# A nanobody against a Perciformes TGF-beta family protein

A tryptophan on one of the target's strands was the landmark of this site, with side chains from the starting nanobody's framework and each of its CDRs gathered around it. The target was a TGF-beta family profile domain-containing protein from Perciformes. Nothing was measured at the bench: all structures and effects on binding were computed.

Target sequence: MQEEDIQQSRWRRSPRDPNSPRTSRRNRKKTKSSRDCHLERREMRVRDLGLGYDSDEIVLFKYCVGTCHSARKNYDLALKALMDNGSISDKRVSSHPCCRPTRYETVSFMDTQTTWQTIRWLSAANCSCVG

Starting nanobody (VHH): QVQLVESGGGLVQAGGSLRLSCAASGYTDSIEIMGWFRQAPGKEREGVAAMNSETGSILYADSVKGRFTISRDKGKNTVYLQMDSLKPEDTATYYCAALVRIDPEDLEEHWGQGTQVTVSS

This is the structural model for those sequences.
Amino acid sequence: MQEEDIQQSRWRRSPRDPNSPRTSRRNRKKTKSSRDCHLERREMRVRDLGLGYDSDEIVLFKYCVGTCHSARKNYDLALKALMDNGSISDKRVSSHPCCRPTRYETVSFMDTQTTWQTIRWLSAANCSCVG
Amino acid sequence: QVQLVESGGGLVQAGGSLRLSCAASGYTDSIEIMGWFRQAPGKEREGVAAMNSETGSILYADSVKGRFTISRDKGKNTVYLQMDSLKPEDTATYYCAALVRIDPEDLEEHWGQGTQVTVSS
């Protein structure tokens, strides 16, 4: 519980809910780390990428996973409060920061006709909370 | 820069074997695919075998499956092509090639100078 030095999460509501017990100092440990925005990778068959390639070659697909709750700013908190009290309709409001790449990688493979093929902007080069 | 040097070509009788080597030097950690191509006189260059460094995936041209094996020396960035049961139609200049990542969006092709393989009847 702590952590707080500051503002909103630091400012708005006191640090809260920690629904769990008191843990010692480990309340920001691995569980939080594994749910935060990060890069994951998985080998995938090119034909399964859904981009129209007909190849069984295996490539490494990198993508973003996780939440961005800790990246919320006063804007996000205020907007939620105004939507909750009805001052702003929540229809079509774009909501939270999202875990997304800000840079992409090109991925290449040799196809079954022994030609290099290149898929631009396929994999995530990084993952960040944007928005 | 990545540099590729092939070796191991030569003259061999049909049914024989040769082993080609391609040693990569320079910024080799950025090599993502290495492979072999060949070009016979009067024909277009064609791929023979390739190995993806990130996934270990290997692909062979249909004309060499079962006869050629691509492999890699783990600590040296050297790729080999073991060619068995050679036929006269395998006669060609064999080139080592690599796709090298220079930044997240760009891969460059690098080619060796080629080594001649001649298979006599």

Numbering runs sequentially along each chain and follows no antibody scheme. Each trial edited the incumbent, the best design up to that point.

## The CDR2 and CDR3 contacts

Trial 1 made T55S in CDR2, where the threonine lay against target E43, I58, V59 and L60 and hydrogen-bonded to the I58 backbone. In the incumbent, the edit was predicted to be unfavorable to binding. No reliable pose emerged. Serine keeps the hydroxyl, so the missing methyl group probably mattered for packing or loop shape.

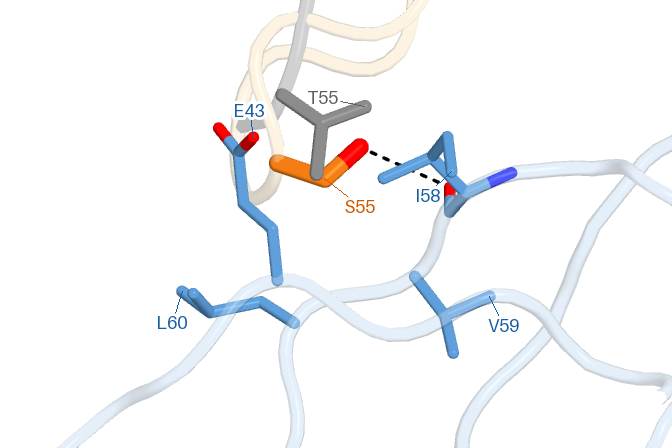
T55S beside target E43, I58, V59 and L60, with the old side chain gray, the new one orange and target residues blue. In every panel, a dashed line is a polar contact in that particular model; the text goes by what most predictions agree on, which may be fewer bonds.

Trial 2 made E105D in CDR3. The glutamate hydrogen-bonded to target W121 and, through its backbone, to target T106. Carrying aspartate, the binder was predicted to bind worse than the incumbent. Its placement was uncertain, but the shorter side chain may have suited the loop's conformation less well.

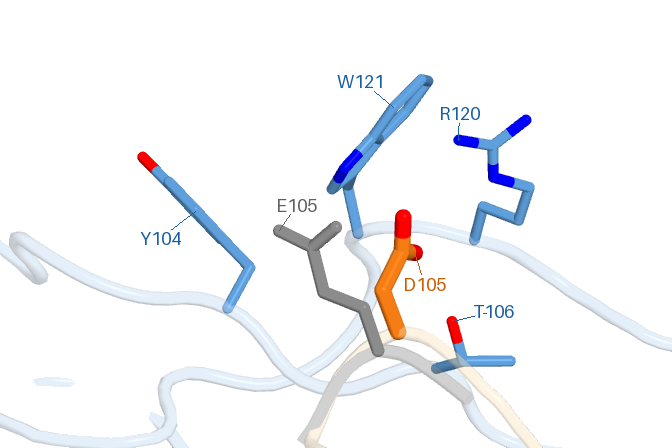
E105D, overlaid on the earlier pose, near target T106 and W121.

Trial 3 combined S57F/I58T/P104D. Binder S57 hydrogen-bonded to target E57 and touched target I58, while the binder's own I58 had no stable contact. Binder P104 rested on target R103, E105 and A125 and paired backbones with T106. Given these edits, the binder was expected to bind about as before, and they were dropped. The phenylalanine lay across target D56, E57 and I58. The aspartate kept the backbone pairing and formed a salt bridge with target R103, though repulsion from target E105 may have offset it.

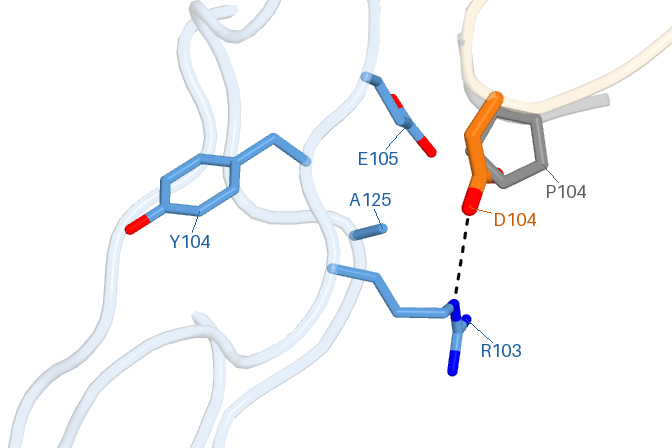
P104D beside target R103, E105 and A125.

Trial 4 made L107M at a CDR3 leucine resting on target S108. The edit appeared inconsequential for predicted binding and was not kept. Methionine only grazed target T106 and S108, suggesting that a long hydrophobic side chain could serve here without a tight fit.

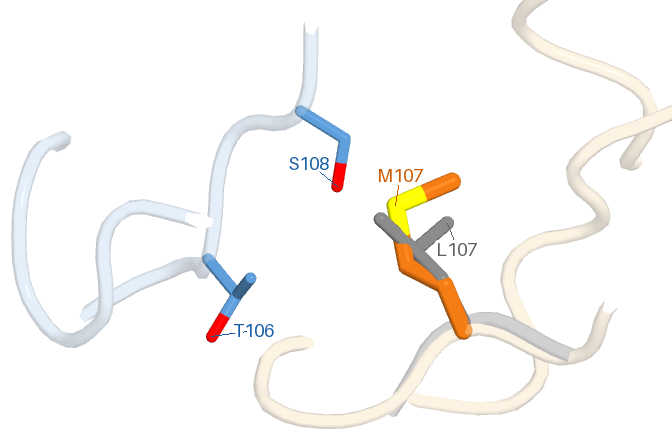
L107M near target T106 and S108, with the old binder overlaid on the new pose.

Trial 5 made L59S, replacing a CDR2 leucine that touched target M110. With serine, the binder was modelled to bind like the incumbent, which stayed. The serine met target E57 and hydrogen-bonded to it, while the hydrogen bonds from binder G47 to target T114 and binder T55 to target I58 disappeared. Gains and losses may have cancelled.

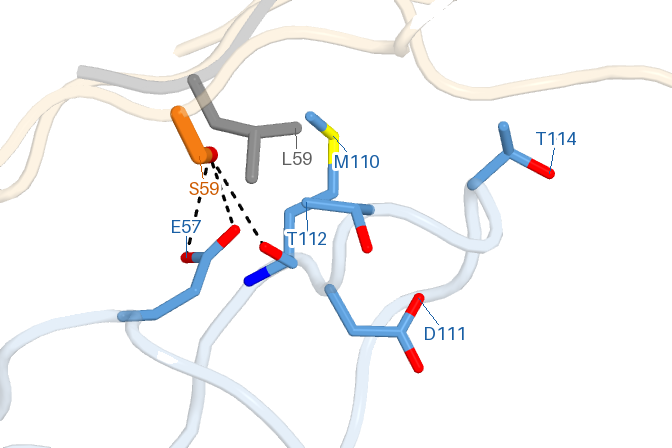
L59S among target E57, M110 and T114.

Trial 6 combined A50G/L99F/P104S. Binder A50 contacted target M110 and W116, L99 also met that tryptophan, and P104 lay along target R103, E105, T106 and A125. With these changes, weaker binding was expected. The complex could not be placed with confidence. A looser backbone or crowding at the tryptophan could have been responsible, but the edits were not separated.

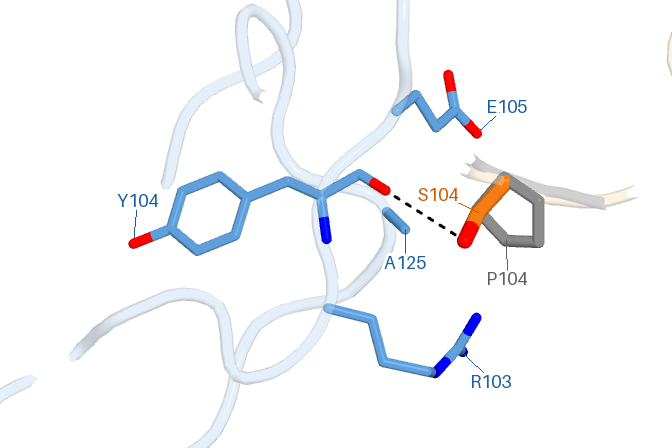
P104S beside target R103, E105 and A125.

Trial 7 combined N52Y/T55R/L107V. Binder N52 brushed target E57, I58 and S108, T55 sat on the patch around target V59, and L107 touched target S108. Placed in the incumbent, the set was computed to be unfavorable to binding. There was no dependable pose to inspect, so CDR2 crowding and valine's shorter reach remained conjectures.

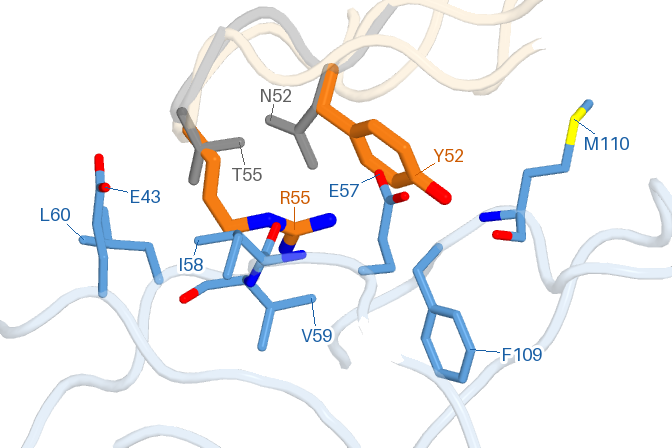
T55R and N52Y, overlaid on the earlier pose, near target E43, E57, I58 and L60.

Trial 8 made S57A at the serine that hydrogen-bonded to target E57 and leaned on target I58. Carrying alanine, the binder fell below the incumbent in predicted binding, and its pose was unresolved. Alanine offers neither serine's hydroxyl nor the broad surface that may have compensated in trial 3.

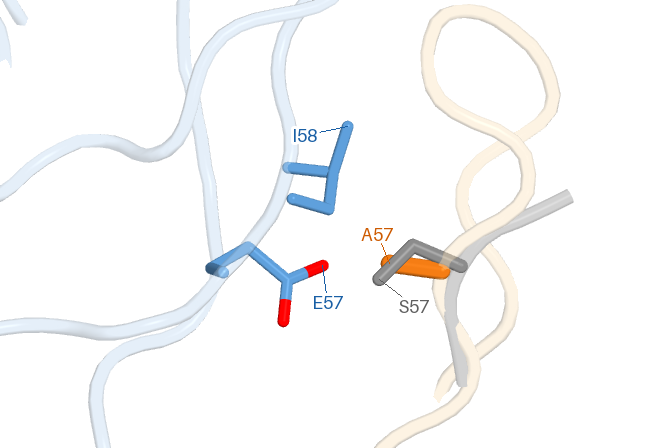
S57A, overlaid on the earlier pose, beside target E57 and I58.

Trial 9 made L107A at the leucine lying on target S108. Given this edit, the binder was expected to bind worse. No trustworthy contacts could be read. Since methionine had been tolerated, the position seemed to need more hydrophobic bulk than alanine supplied.

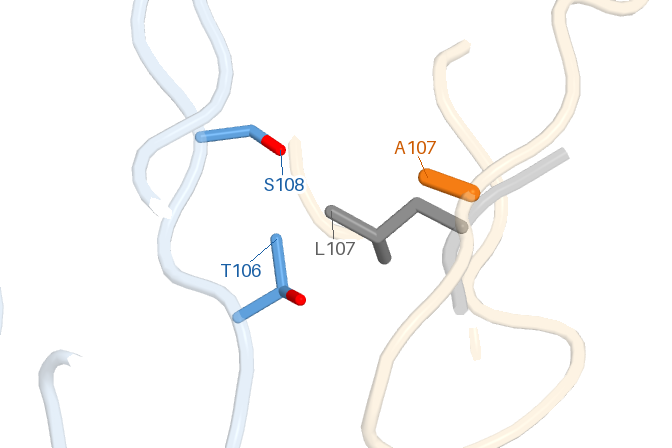
L107A near target T106 and S108.

## CDR1 and the surface around target W116

Trial 10 made I33E in CDR1, where the isoleucine touched target S108 and W116. The edit was predicted to be strongly unfavorable to binding, and it yielded no settled pose. A carboxylate was plausibly costly beside the tryptophan and within range of the acidic target E57.

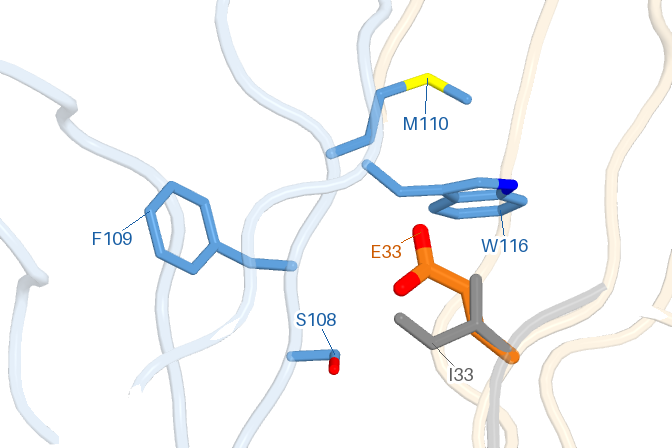
I33E, overlaid on the earlier pose, near target S108, F109, M110 and W116.

Trial 11 made I33R at the same contact with target S108 and W116. Carrying arginine, the binder was predicted to bind better, and it became the incumbent. R33 kept both contacts, added target F109 and formed a salt bridge with target E57. Binder A97 also settled against the tryptophan. Arginine's long stem apparently replaced the isoleucine's packing, and the contrast with glutamate suggested that the sign of the charge mattered.

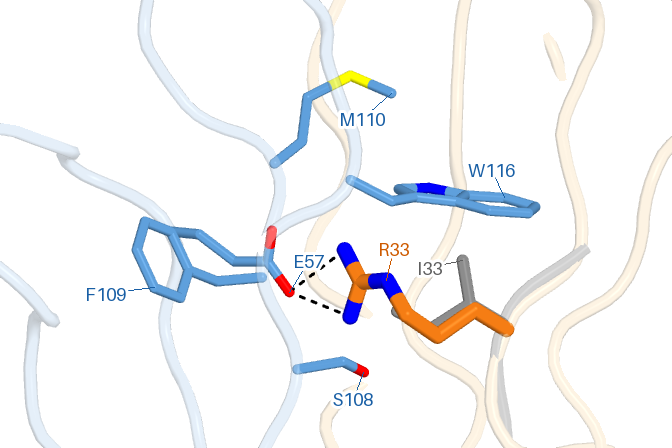
I33R with target E57, S108, F109 and W116.

Trial 12 combined G35V/S57R/A97E. Binder G35 skimmed target W116 and A97 pressed against it, while S57 now touched target I58 and hydrogen-bonded to its backbone. With these edits, the binder was expected to bind far worse. No credible pose was found. Added bulk and a possibly buried charge beside the tryptophan were plausible causes, although the new arginine could not be excluded.

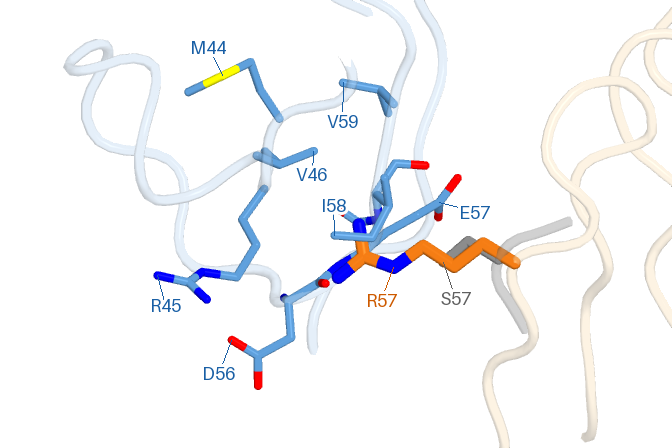
S57R, overlaid on the earlier pose, near target R45, D56, E57 and I58.

## The flanking loops

Trial 13 made E105Y in the binder, where the glutamate now held only its backbone hydrogen bond to target T106. The edit seemed to make no real difference to computed binding and was dropped. Tyrosine preserved that bond, while binder P104 lost contact with target A125. A backbone interaction could explain this tolerance, though the contacts did not explain why aspartate had fared worse.

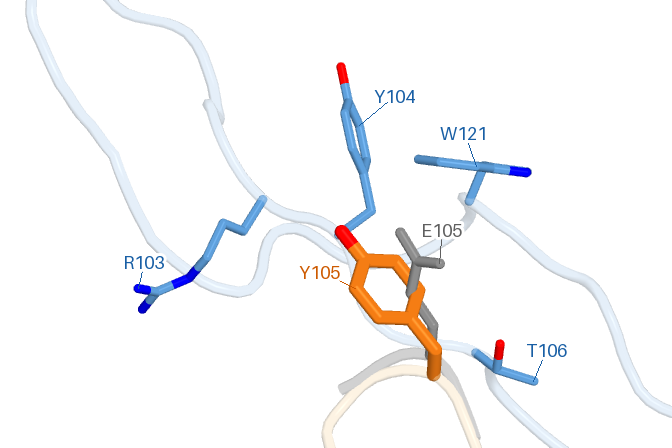
E105Y near target R103, Y104, T106 and W121.

Trial 14 combined E32R/G35A/T55Y. Binder E32 and G35 made glancing contact with target S108 and W116, respectively. Binder T55 nestled against target E43, I58 and V59 and hydrogen-bonded to the I58 backbone. Carrying the set, the binder was predicted to bind far worse than the incumbent, and its position was undetermined. Tyrosine may have overfilled the threonine's site, but either CDR1 edit could have contributed.

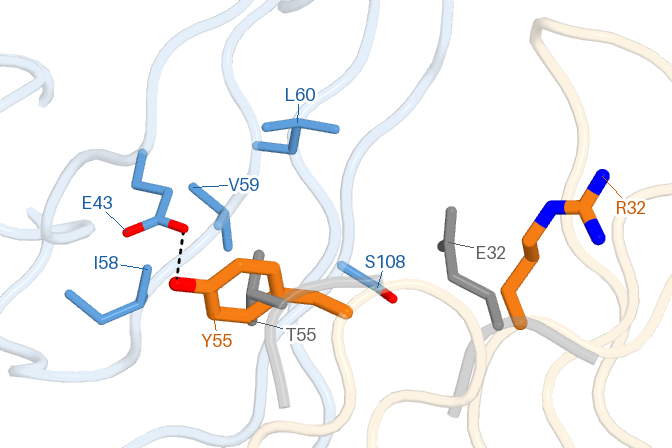
T55Y and E32R with target E43, I58, V59, L60 and S108.

Trial 15 combined L59I/A98I/P104D. Binder L59 touched target E57 and M110, A98 grazed target W116, and P104 lay on target E105 and A125 while pairing backbones with T106. Given these edits, the binder was expected to bind better, and all were carried forward. Binder I59 extended its contacts to target D56, while I98 still only grazed the tryptophan. Binder D104 kept the proline's contacts and formed a salt bridge with target R103, despite the nearby negative charge of target E105. No edit could be credited alone, particularly as P104D had also been part of the neutral trial 3.

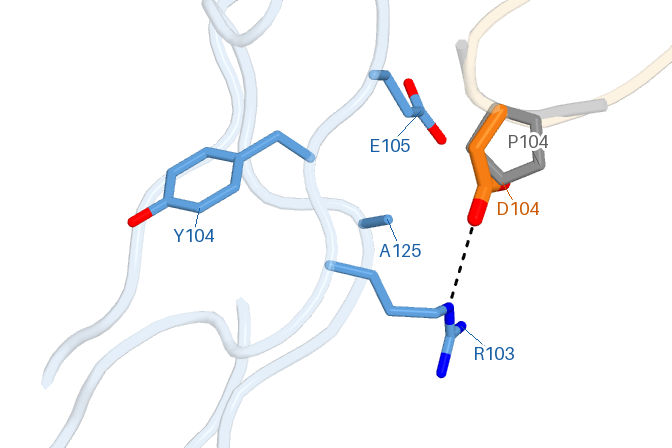
P104D with target R103, Y104, E105 and A125.

Trial 16 made E54D at a CDR2 glutamate resting on target L60. In the incumbent, the edit appeared neutral for predicted binding and was not adopted. Aspartate kept the contact, and binder E109 gained packing against target W116. Either length of acid seemed acceptable.

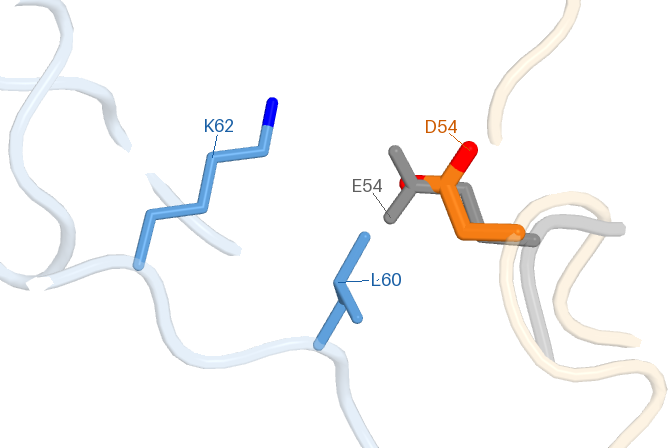
E54D beside target L60 and K62.

## The base of CDR3

Trial 17 made E109I, replacing a glutamate that scarcely reached target W116 in the incumbent. Carrying isoleucine, the binder was predicted to bind better, and the edit was kept. I109 lay against the tryptophan, whose ring probably suited a hydrocarbon better than a carboxylate. Binder R33 regained contact with target F109, binder A50 met target W116, and binder E54 formed a salt bridge with target K62. Meanwhile, binder F37 and A50 left target M110, and binder N52 lost a hydrogen bond to the target I58 backbone. Some of the gain may have come from this wider adjustment.

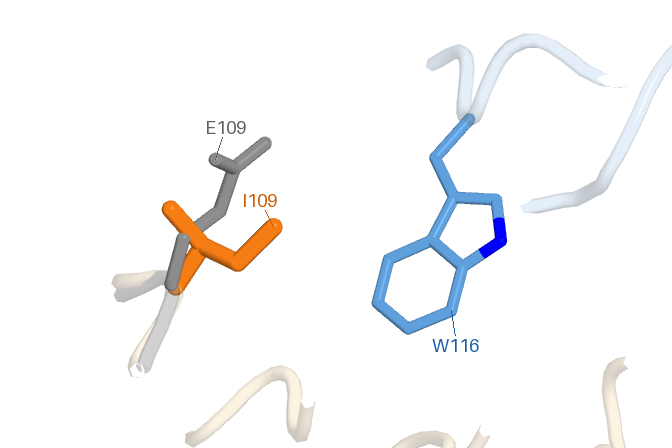
E109I beside target W116.

## The whole interface

The best design carried I33R/L59I/A98I/P104D/E109I. It was predicted to bind far better than the start, with moderate confidence in its modelled interface.

Final sequence: QVQLVESGGGLVQAGGSLRLSCAASGYTDSIERMGWFRQAPGKEREGVAAMNSETGSIIYADSVKGRFTISRDKGKNTVYLQMDSLKPEDTATYYCAILVRIDDEDLEIHWGQGTQVTVSS

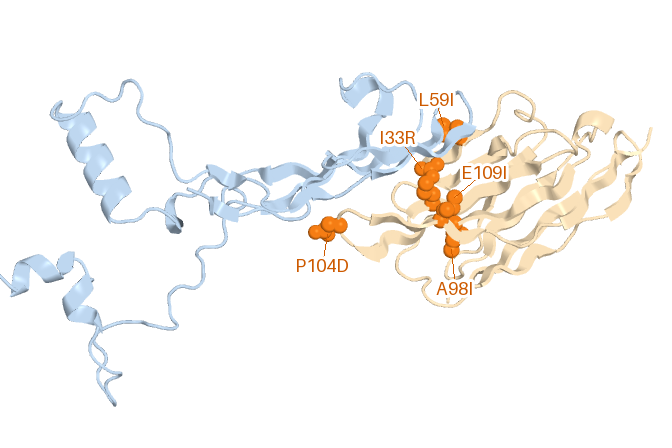
The final complex, with the target pale blue, the binder pale orange and side chains that differ from the start as orange spheres.

The predictions favored a largely nonpolar surround for target W116, supplied by binder F37, A50, A97, L99 and I109. They also favored arginine at binder position 33, which lay against that ring and paired with target E57.

In CDR2, they favored threonine at 55 and a hydrogen-bonding serine at 57, where phenylalanine was tolerated alongside other edits. Either acid served at 54. In CDR3, the preferred designs kept backbone hydrogen bonds from 104 and 105 to target T106, and a long hydrophobic side chain at 107. Binder I59, I98 and D104 were supported only as a group.

The predictions argued strongly against glutamate at binder position 33, and also against the shortening edits T55S, S57A, E105D and L107A. Sets that enlarged binder G35 or T55, or put an acid at 97, were disfavored too, although those edits were never tested alone.